A surface made largely of helices rich in alanine poses an awkward chemical problem. Methyl groups give a binder little to grip, and the charged side chains scattered among them are costly to bury without a partner. That is the situation at this site on a VOC domain-containing protein from the Terrabacteria group, and the binder is a nanobody. All the structures and binding outcomes here come from computation, not from measurement.

Target sequence: MLDHIAIQVNDVAASAAFYDAVLAPLGGERKKRFGANISFGVTGHPLWLVPAQDFEPPREVHIAFTAADRATVDAFHAAALAVGAEVLHAPRLWPEYHDSYYGAFVRDPDGNNIEAVCHCA

Starting nanobody: QVQLVESGGGSVQAGGSLRLSCAASGYTFSSGLTGWFRQAPGKEREGVAALLPKDDITYYADSVKGRFTVSLDNAKNTVYLQMNSLKPEDTALYYCAAIENPRRGSSSGEYGLYWGQGTQVTVSA

Here is the predicted structure of the unmutated complex.
Amino acid sequence: MLDHIAIQVNDVAASAAFYDAVLAPLGGERKKRFGANISFGVTGHPLWLVPAQDFEPPREVHIAFTAADRATVDAFHAAALAVGAEVLHAPRLWPEYHDSYYGAFVRDPDGNNIEAVCHCA
Amino acid sequence: QVQLVESGGGSVQAGGSLRLSCAASGYTFSSGLTGWFRQAPGKEREGVAALLPKDDITYYADSVKGRFTVSLDNAKNTVYLQMNSLKPEDTALYYCAAIENPRRGSSSGEYGLYWGQGTQVTVSA
């Protein structure tokens, strides 16, 4: 179904540092490099950071990453705090979505909405 | 079990220096992200500095850039926070945290976030 996502970023090094930090507790890490492009994943490499090709103001993208449990969502949030990311929503239950929805939301360096979510009880 | 123990806190006059240490047992700092955090009375805990050794990444909060330096001594399995030019605003309880990638860490993947007990830093005017 979904094979990969490429997001355009203003500074690949800065974005790679952000995703190194916040994806680590989710089991994520750098995988492939192709020119200036860097990819992340757990077993594959579905997330690509690519240099932005113009300076048009982008619309924010929302990307949610699977977390194994609620403690992993908490670790994602702690990693974001450690690297000074803006926290949109600290870890909590979101009963407006469903009873076991536990998620945290932060900004990446380009203003995208990055979530870690666990659907576990 | 993973244990993190901070030390090196104390009282100092403004402009002084302190070096905090975070020693680990049951965890290898070179395998994950280490964060220094602080919490002042009545405030939320905030990130101060971070180190991801695998990728040679360091981060510093804007309020401490140029004054604080984070480092790792692999032989002692100890992370340091060198704090120079201290200000009264730096007064807080300082914590280290280990944020582990469960596929690369020493833990068996149940939980990858560990906190120390904290060490007090007090900076007088």

Numbering runs sequentially along each chain and follows no antibody scheme. Every substitution is in the nanobody, and each variant is built on and compared with the incumbent, the best design up to that point.

Ala50Val/Tyr59Arg, both in CDR2, is computed to be strongly unfavorable. In the starting design Ala50 rests on target Ala82, while Tyr59 covers target Ala82, Val83 and Gly84 at the end of a helix. The variant has no reliable docked structure. Valine may crowd a close fit, or arginine may bring charge onto a nonpolar patch, but the pair cannot separate these explanations.

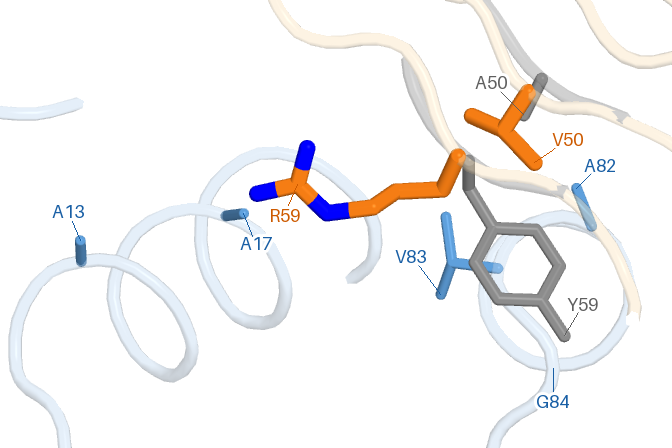
Tyr59Arg and Ala50Val overlaid on the earlier pose near target Ala82, Val83 and Gly84, with old side chains in gray, new ones in orange and target residues in blue. Here and below, any dashes link polar atoms that lie close in one sampled model; the description keeps to bonds found in a majority of the models.

For Tyr59Ser/Pro102Leu, the computed effect is also very unfavorable. Serine removes the ring that covers the target's helix end, and leucine replaces a rigid CDR3 proline lying against target Pro25 and Gly27. Again the model cannot place the nanobody with confidence. Lost cover and a looser loop are both plausible causes.

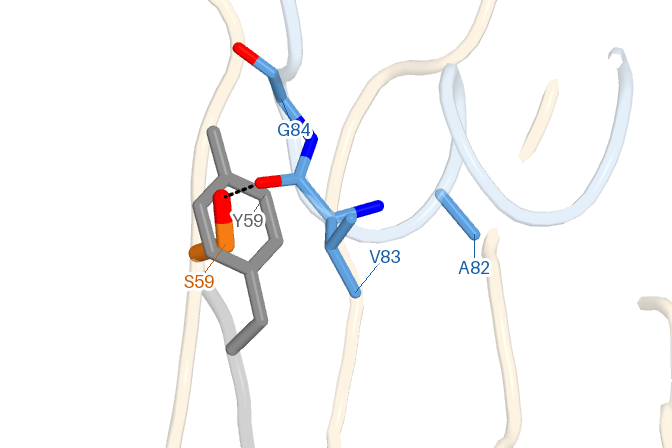
Tyr59Ser beside target Ala82, Val83 and Gly84.

Ile57Asn, in CDR2, is computed to be favorable and becomes the incumbent. Isoleucine packs against target Ala17, which asparagine only grazes. Meanwhile the nanobody's framework Phe37 picks up target Ala78, and its Tyr59 lets go of target Ala82 and Gly84. The contacts offer no clear reason for the gain, though a small amide may suit a position near the target's charged Asp20 better than a hydrocarbon does.

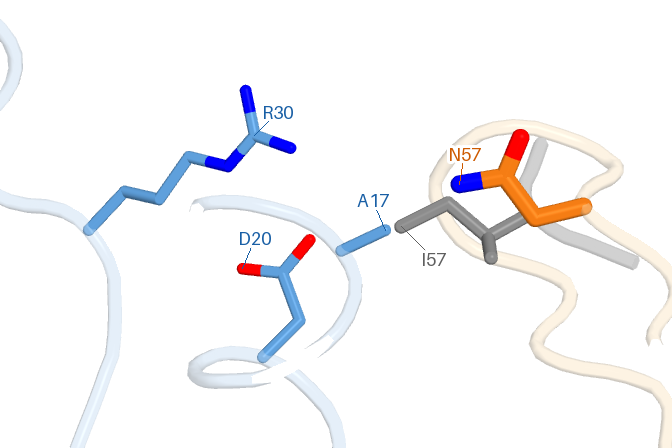
Ile57Asn with target Ala17, Asp20 and Arg30.

Shortening a CDR3 side chain with Leu113Val is computed to be unfavorable. Both residues contact target Asp74, Ala75 and Ala78, so the local contacts do not explain it. Elsewhere, nanobody Asn101 leaves target Gly27, Asp55 moves away from target Asp20 and Arg30, and Tyr59 regains its earlier partners. Perhaps the shorter, branched valine reaches the helix only if the nanobody shifts.

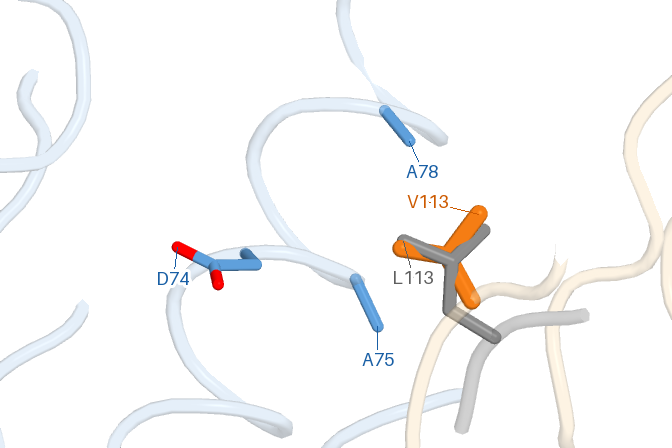
Leu113Val facing target Asp74, Ala75 and Ala78.

The CDR3 pair Arg103Lys/Gly112Arg is computed to be neutral, and the incumbent stays. Arg103 leans on target Val42 and Gly112 just brushes target Ala75, whereas neither replacement keeps a stable contact. Both positions seem peripheral enough for a long charged side chain to lie in solvent.

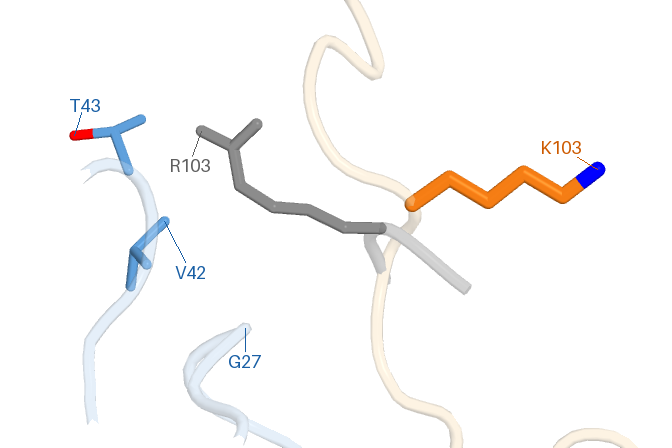
Arg103Lys near target Gly27, Val42 and Thr43.

Leu33Ile, in CDR1, likewise makes no appreciable computed difference and is not kept. Leucine spans target Ala21 and Ala79, on two different helices, while isoleucine holds only Ala21. Nanobody Asp55 also loses both its salt bridge to target Arg30 and its repulsive approach to target Asp20, changes that may offset each other. An aliphatic residue of the same size appears adequate at 33.

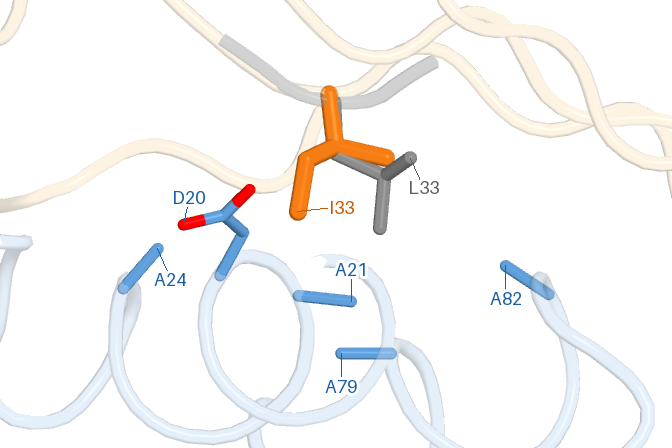
Leu33Ile among target Asp20, Ala21, Ala24, Ala79 and Ala82.

With Glu100Pro/Arg103Lys in CDR3 the computed result is favorable, and both substitutions are carried forward. Proline, like the glutamate before it, only skims target Ala24 and Pro25. Lysine keeps target Val42 and adds Gly27. Nanobody Pro102 now reaches target Leu26, and Asn57 forms a hydrogen bond to target Asp20, although Asp55 loses its salt bridge to target Arg30. Proline could help by stiffening the loop or by removing charge beside nonpolar residues. Neither substitution is tested alone, however, so the credit belongs to the pair.

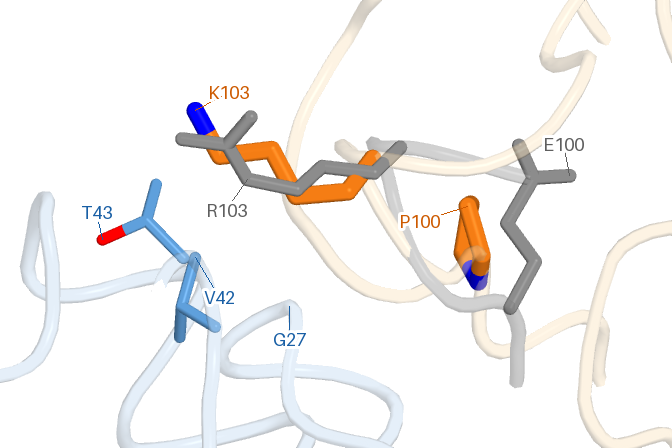
Arg103Lys and Glu100Pro, shown with target Gly27, Val42 and Thr43.

Lys54Arg/Gly112Ile is computed to be unfavorable by a wide margin. Lys54, in CDR2, makes only glancing contact with target Glu29. Arginine instead lies against target Asp20 and Arg30, putting two positive groups close together, and nanobody Leu52 loses its packing on Asp20. Ile112 gains nothing over glycine and merely grazes target Ala71. Repulsion is a reasonable suspect, but a branched residue at 112 could also strain CDR3.

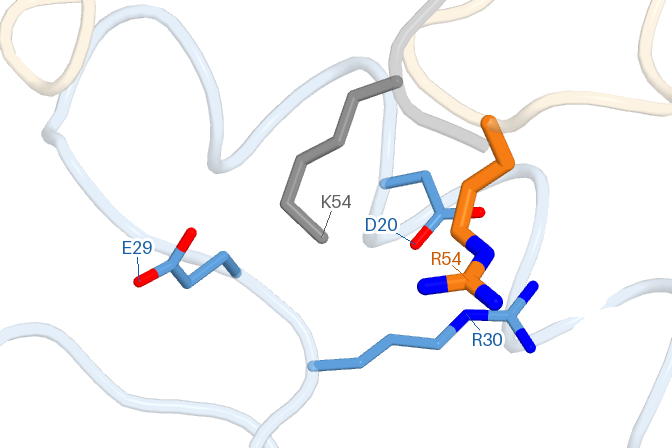
Lys54Arg with target Asp20, Glu29 and Arg30.

Tyr59Gly, on its own, carries a heavily unfavorable computed effect. In the incumbent this tyrosine packs on target Ala17 and Val83 and hydrogen bonds to the backbone of Ala17, linking two helices. With glycine, no dependable binding pose emerges. The ring and hydroxyl appear to form an anchor, which fits both earlier variants that replace them, though glycine may also loosen the nanobody's own strand.

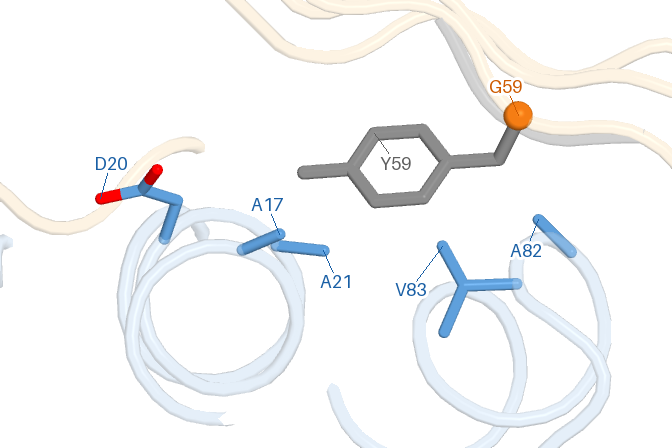
Tyr59Gly superimposed on the earlier pose, with target Ala17, Asp20, Ala21, Ala82 and Val83.

The computation finds Leu52Asn/Gly112Leu strongly unfavorable. Leu52, in CDR2, packs against target Asp20, which asparagine hardly reaches, while Leu112 makes a new contact with target Thr72. Nanobody Leu33 comes off target Ala21, and the hydrogen bonds from Asn57 to target Asp20 and from Tyr59 to target Ala17 both disappear. These losses cluster on one helix, suggesting that Leu52 helps seat its neighbors there, although Leu112 could be tilting the nanobody from the other side.

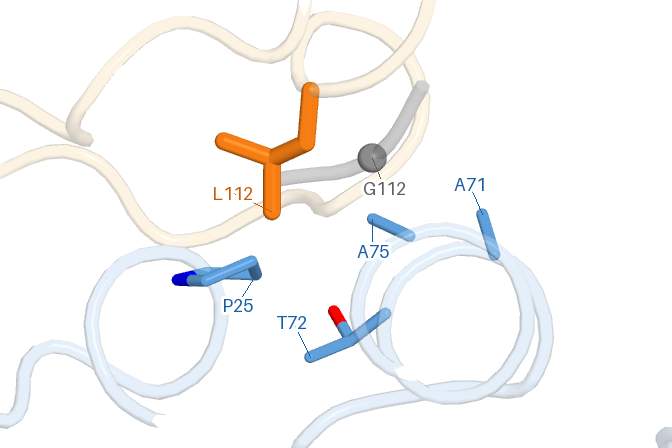
Gly112Leu near target Pro25, Ala71, Thr72 and Ala75.

Pro100Leu/Leu113Ile is computed to be unfavorable. Position 100 stays in faint contact with target Ala24 and Pro25, but Ile113 retains only target Ala75, giving up Asp74 and Ala78. Nanobody Tyr111 gains packing and a hydrogen bond with target Asp69, evidently without making up the difference. Together with the valine result, this suggests that branching next to the backbone suits 113 poorly, though losing the proline may contribute.

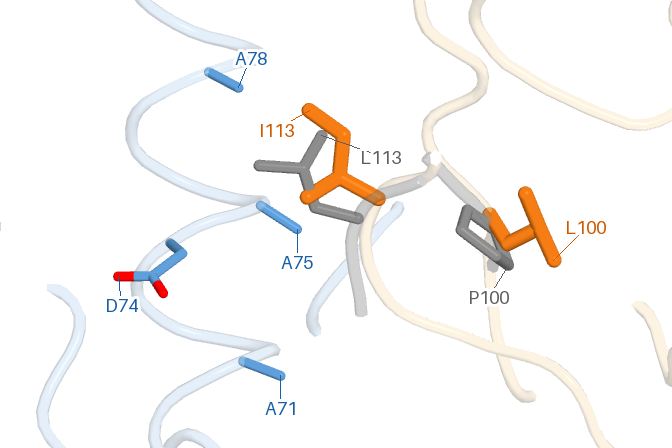
Leu113Ile and Pro100Leu, shown with target Ala71, Asp74, Ala75 and Ala78.

In CDR1, Gly35His is computed to be severely unfavorable. Gly35 sits just within reach of target Ala82, and with histidine there the complex has no trustworthy structure. Glycine's contribution is probably empty space, since Ala82 is already flanked by nanobody Phe37 and Ala50 and an imidazole ring would compete for the same room.

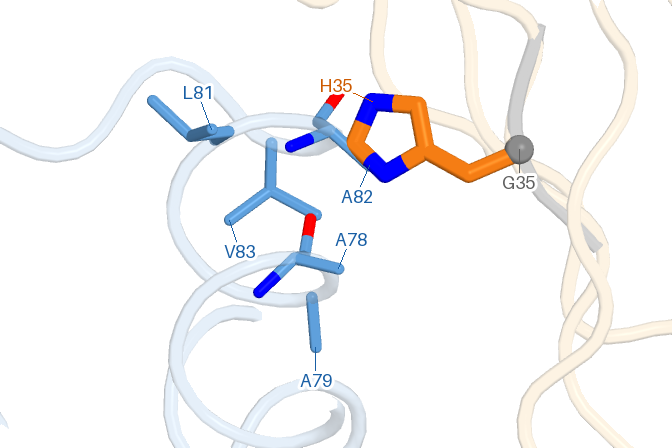
Gly35His overlaid on the earlier pose beside target Ala78, Ala79, Leu81, Ala82 and Val83.

A large unfavorable change is computed for Ile99Thr, in CDR3. Isoleucine bridges target Pro25, Ala78 and Ala79. Threonine keeps Pro25 and touches Ala75 but leaves the other two alanines, and nanobody Asn101 loses its hydrogen bond to the backbone of target Gly28. Both side chains branch at the same carbon, so the likely trouble is the shorter reach and a hydroxyl in nonpolar surroundings.

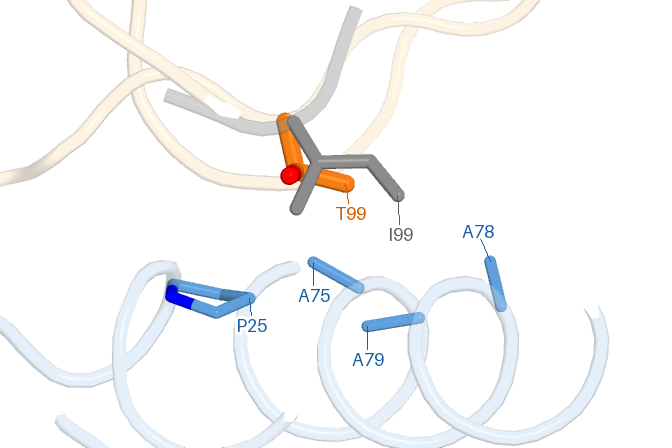
Ile99Thr among target Pro25, Ala75, Ala78 and Ala79.

Gly35Lys is computed to be very unfavorable too. The light touch of glycine on target Ala82 again gives way to a complex that cannot be modelled reliably. Lysine is flexible where histidine is rigid, so their shared outcome points to a lack of room, with buried charge as a possible extra cost.

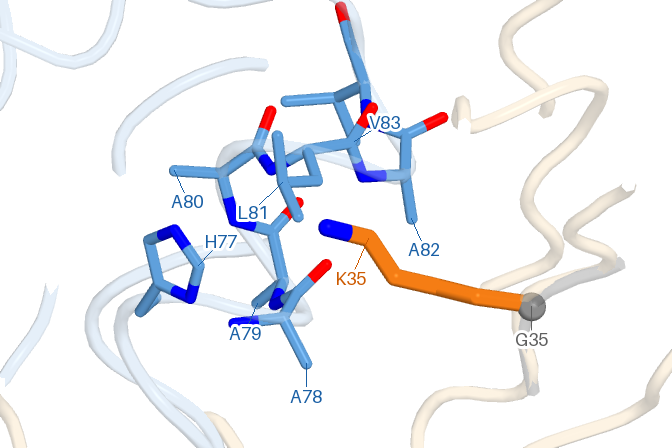
Gly35Lys superimposed on the earlier pose along target His77 through Val83.

Asp55Asn/Pro100Phe is computed to be favorable, and it takes over as the incumbent. Asp55, in CDR2, holds its carboxylate close to that of target Asp20, whereas the neutral asparagine packs against it. Nanobody Lys54 now forms a salt bridge with target Glu29. Phe100 only brushes target Pro25, but its neighbor Asn101 moves its hydrogen bond from the backbone of target Gly28 to that of Pro25, and trades packing on Ala24 for Pro25. Nanobody Phe37 loses target Ala78. Relief of charge repulsion is the simplest reading, yet phenylalanine may help by reshaping CDR3, and the two are not tested separately.

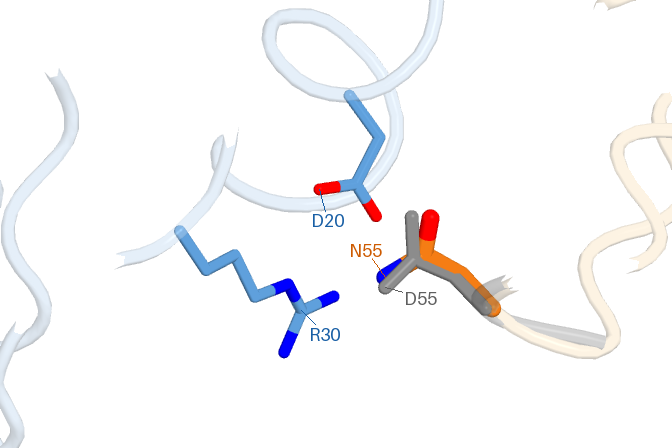
Asp55Asn next to target Asp20 and Arg30.

For Leu33Gly/Leu52Thr the computed outcome is sharply unfavorable. Glycine strips away the side chain spanning target Ala21 and Ala79, threonine shortens the one against target Asp20, and no convincing pose remains. Alanines have little length to offer, so the binder probably has to supply the reach, but the penalty cannot be divided between the two positions.

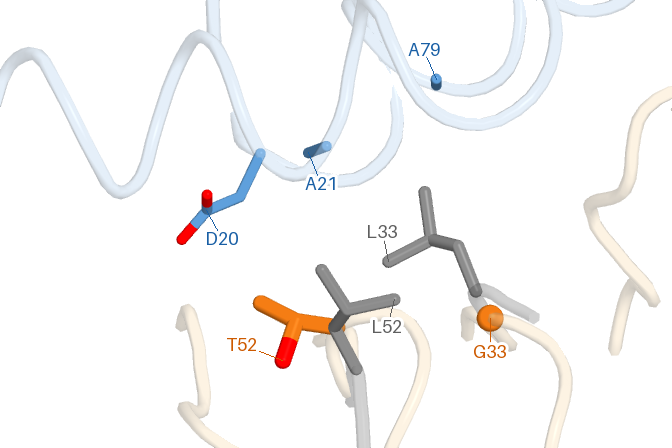
Leu52Thr and Leu33Gly laid over the earlier pose, with target Asp20, Ala21 and Ala79.

Leu52Ile/Leu113Phe is also computed to be strongly unfavorable. The incumbent's leucines rest on target Asp20 and on target Asp74, Ala75 and Ala78, respectively, and the variant's placement is too uncertain to assign contacts. Both replacements are hydrophobic, which suggests that shape matters: isoleucine branches earlier, and phenylalanine may be too large to lie against the helix.

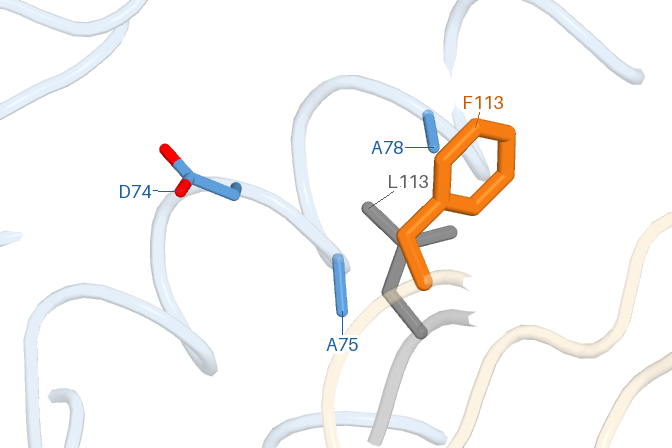
Leu113Phe facing target Asp74, Ala75 and Ala78.

Lys54His/Asn101Leu comes out of the computation as highly unfavorable. Histidine loses the salt bridge to target Glu29 and finds no lasting partner. Leucine cannot reproduce the asparagine's hydrogen bond to the backbone of target Pro25, and only skims Ala24 and Pro25. Nanobody Leu52 and Asn55 also leave target Asp20, and Tyr111 leaves target Ala71. Removing both polar attachments appears to loosen the wider interface, though either could dominate.

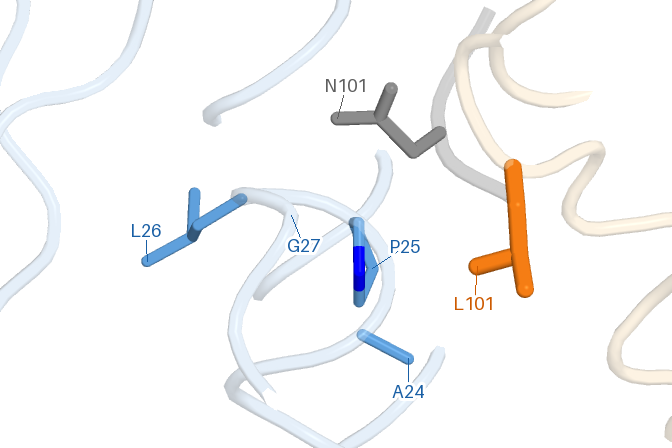
Asn101Leu beside target Ala24, Pro25, Leu26 and Gly27.

The best design overall is therefore the one reached with Asp55Asn/Pro100Phe. It differs from the start by Asp55Asn/Ile57Asn/Glu100Phe/Arg103Lys, has a confidently modelled interface, and is predicted to bind far better.

Final nanobody: QVQLVESGGGSVQAGGSLRLSCAASGYTFSSGLTGWFRQAPGKEREGVAALLPKNDNTYYADSVKGRFTVSLDNAKNTVYLQMNSLKPEDTALYYCAAIFNPKRGSSSGEYGLYWGQGTQVTVSA

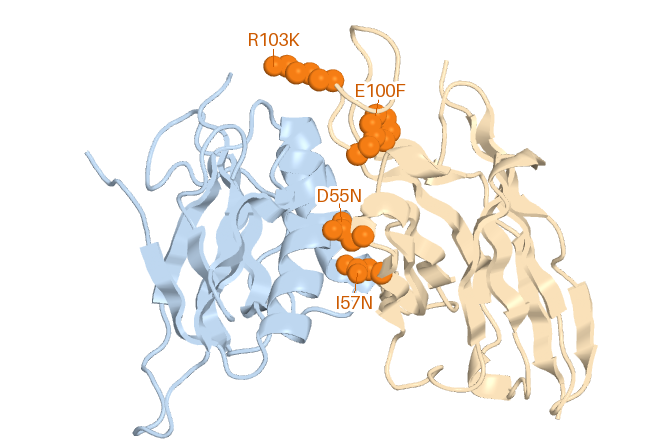
The whole final complex, with the target in pale blue, the nanobody in pale orange and side chains that differ from the start as orange spheres.

The predictions favor a closely fitted nonpolar center over the target's alanines. On the nanobody, that means Ile99 across target Pro25, Ala75, Ala78 and Ala79, leucine or isoleucine at 33 against target Ala21, and Leu113 along target Asp74, Ala75 and Ala78. Tyr59 ties target Ala17 to Val83, and Gly35 leaves room for target Ala82 beside Phe37 and Ala50. Single substitutions give the firmest support at 35, 59, 99 and 113.

Around that center, the predictions favor neutral amides at 55 and 57 facing target Asp20, with Leu52 alongside. Lys54 and Arg104 pair with target Glu29, and Asn101 bonds to the target backbone. Apart from 57, these preferences rest on paired substitutions or on modelled contacts alone, while 100 and 103 appear more accommodating. The changes to avoid are bulk at 35, loss of the tyrosine at 59, a small polar residue at 99 and early branching at 113. More tentatively, the predictions also disfavor replacing Leu52, adding large aliphatic residues at 112, and placing like charges beside target Asp20 or Arg30.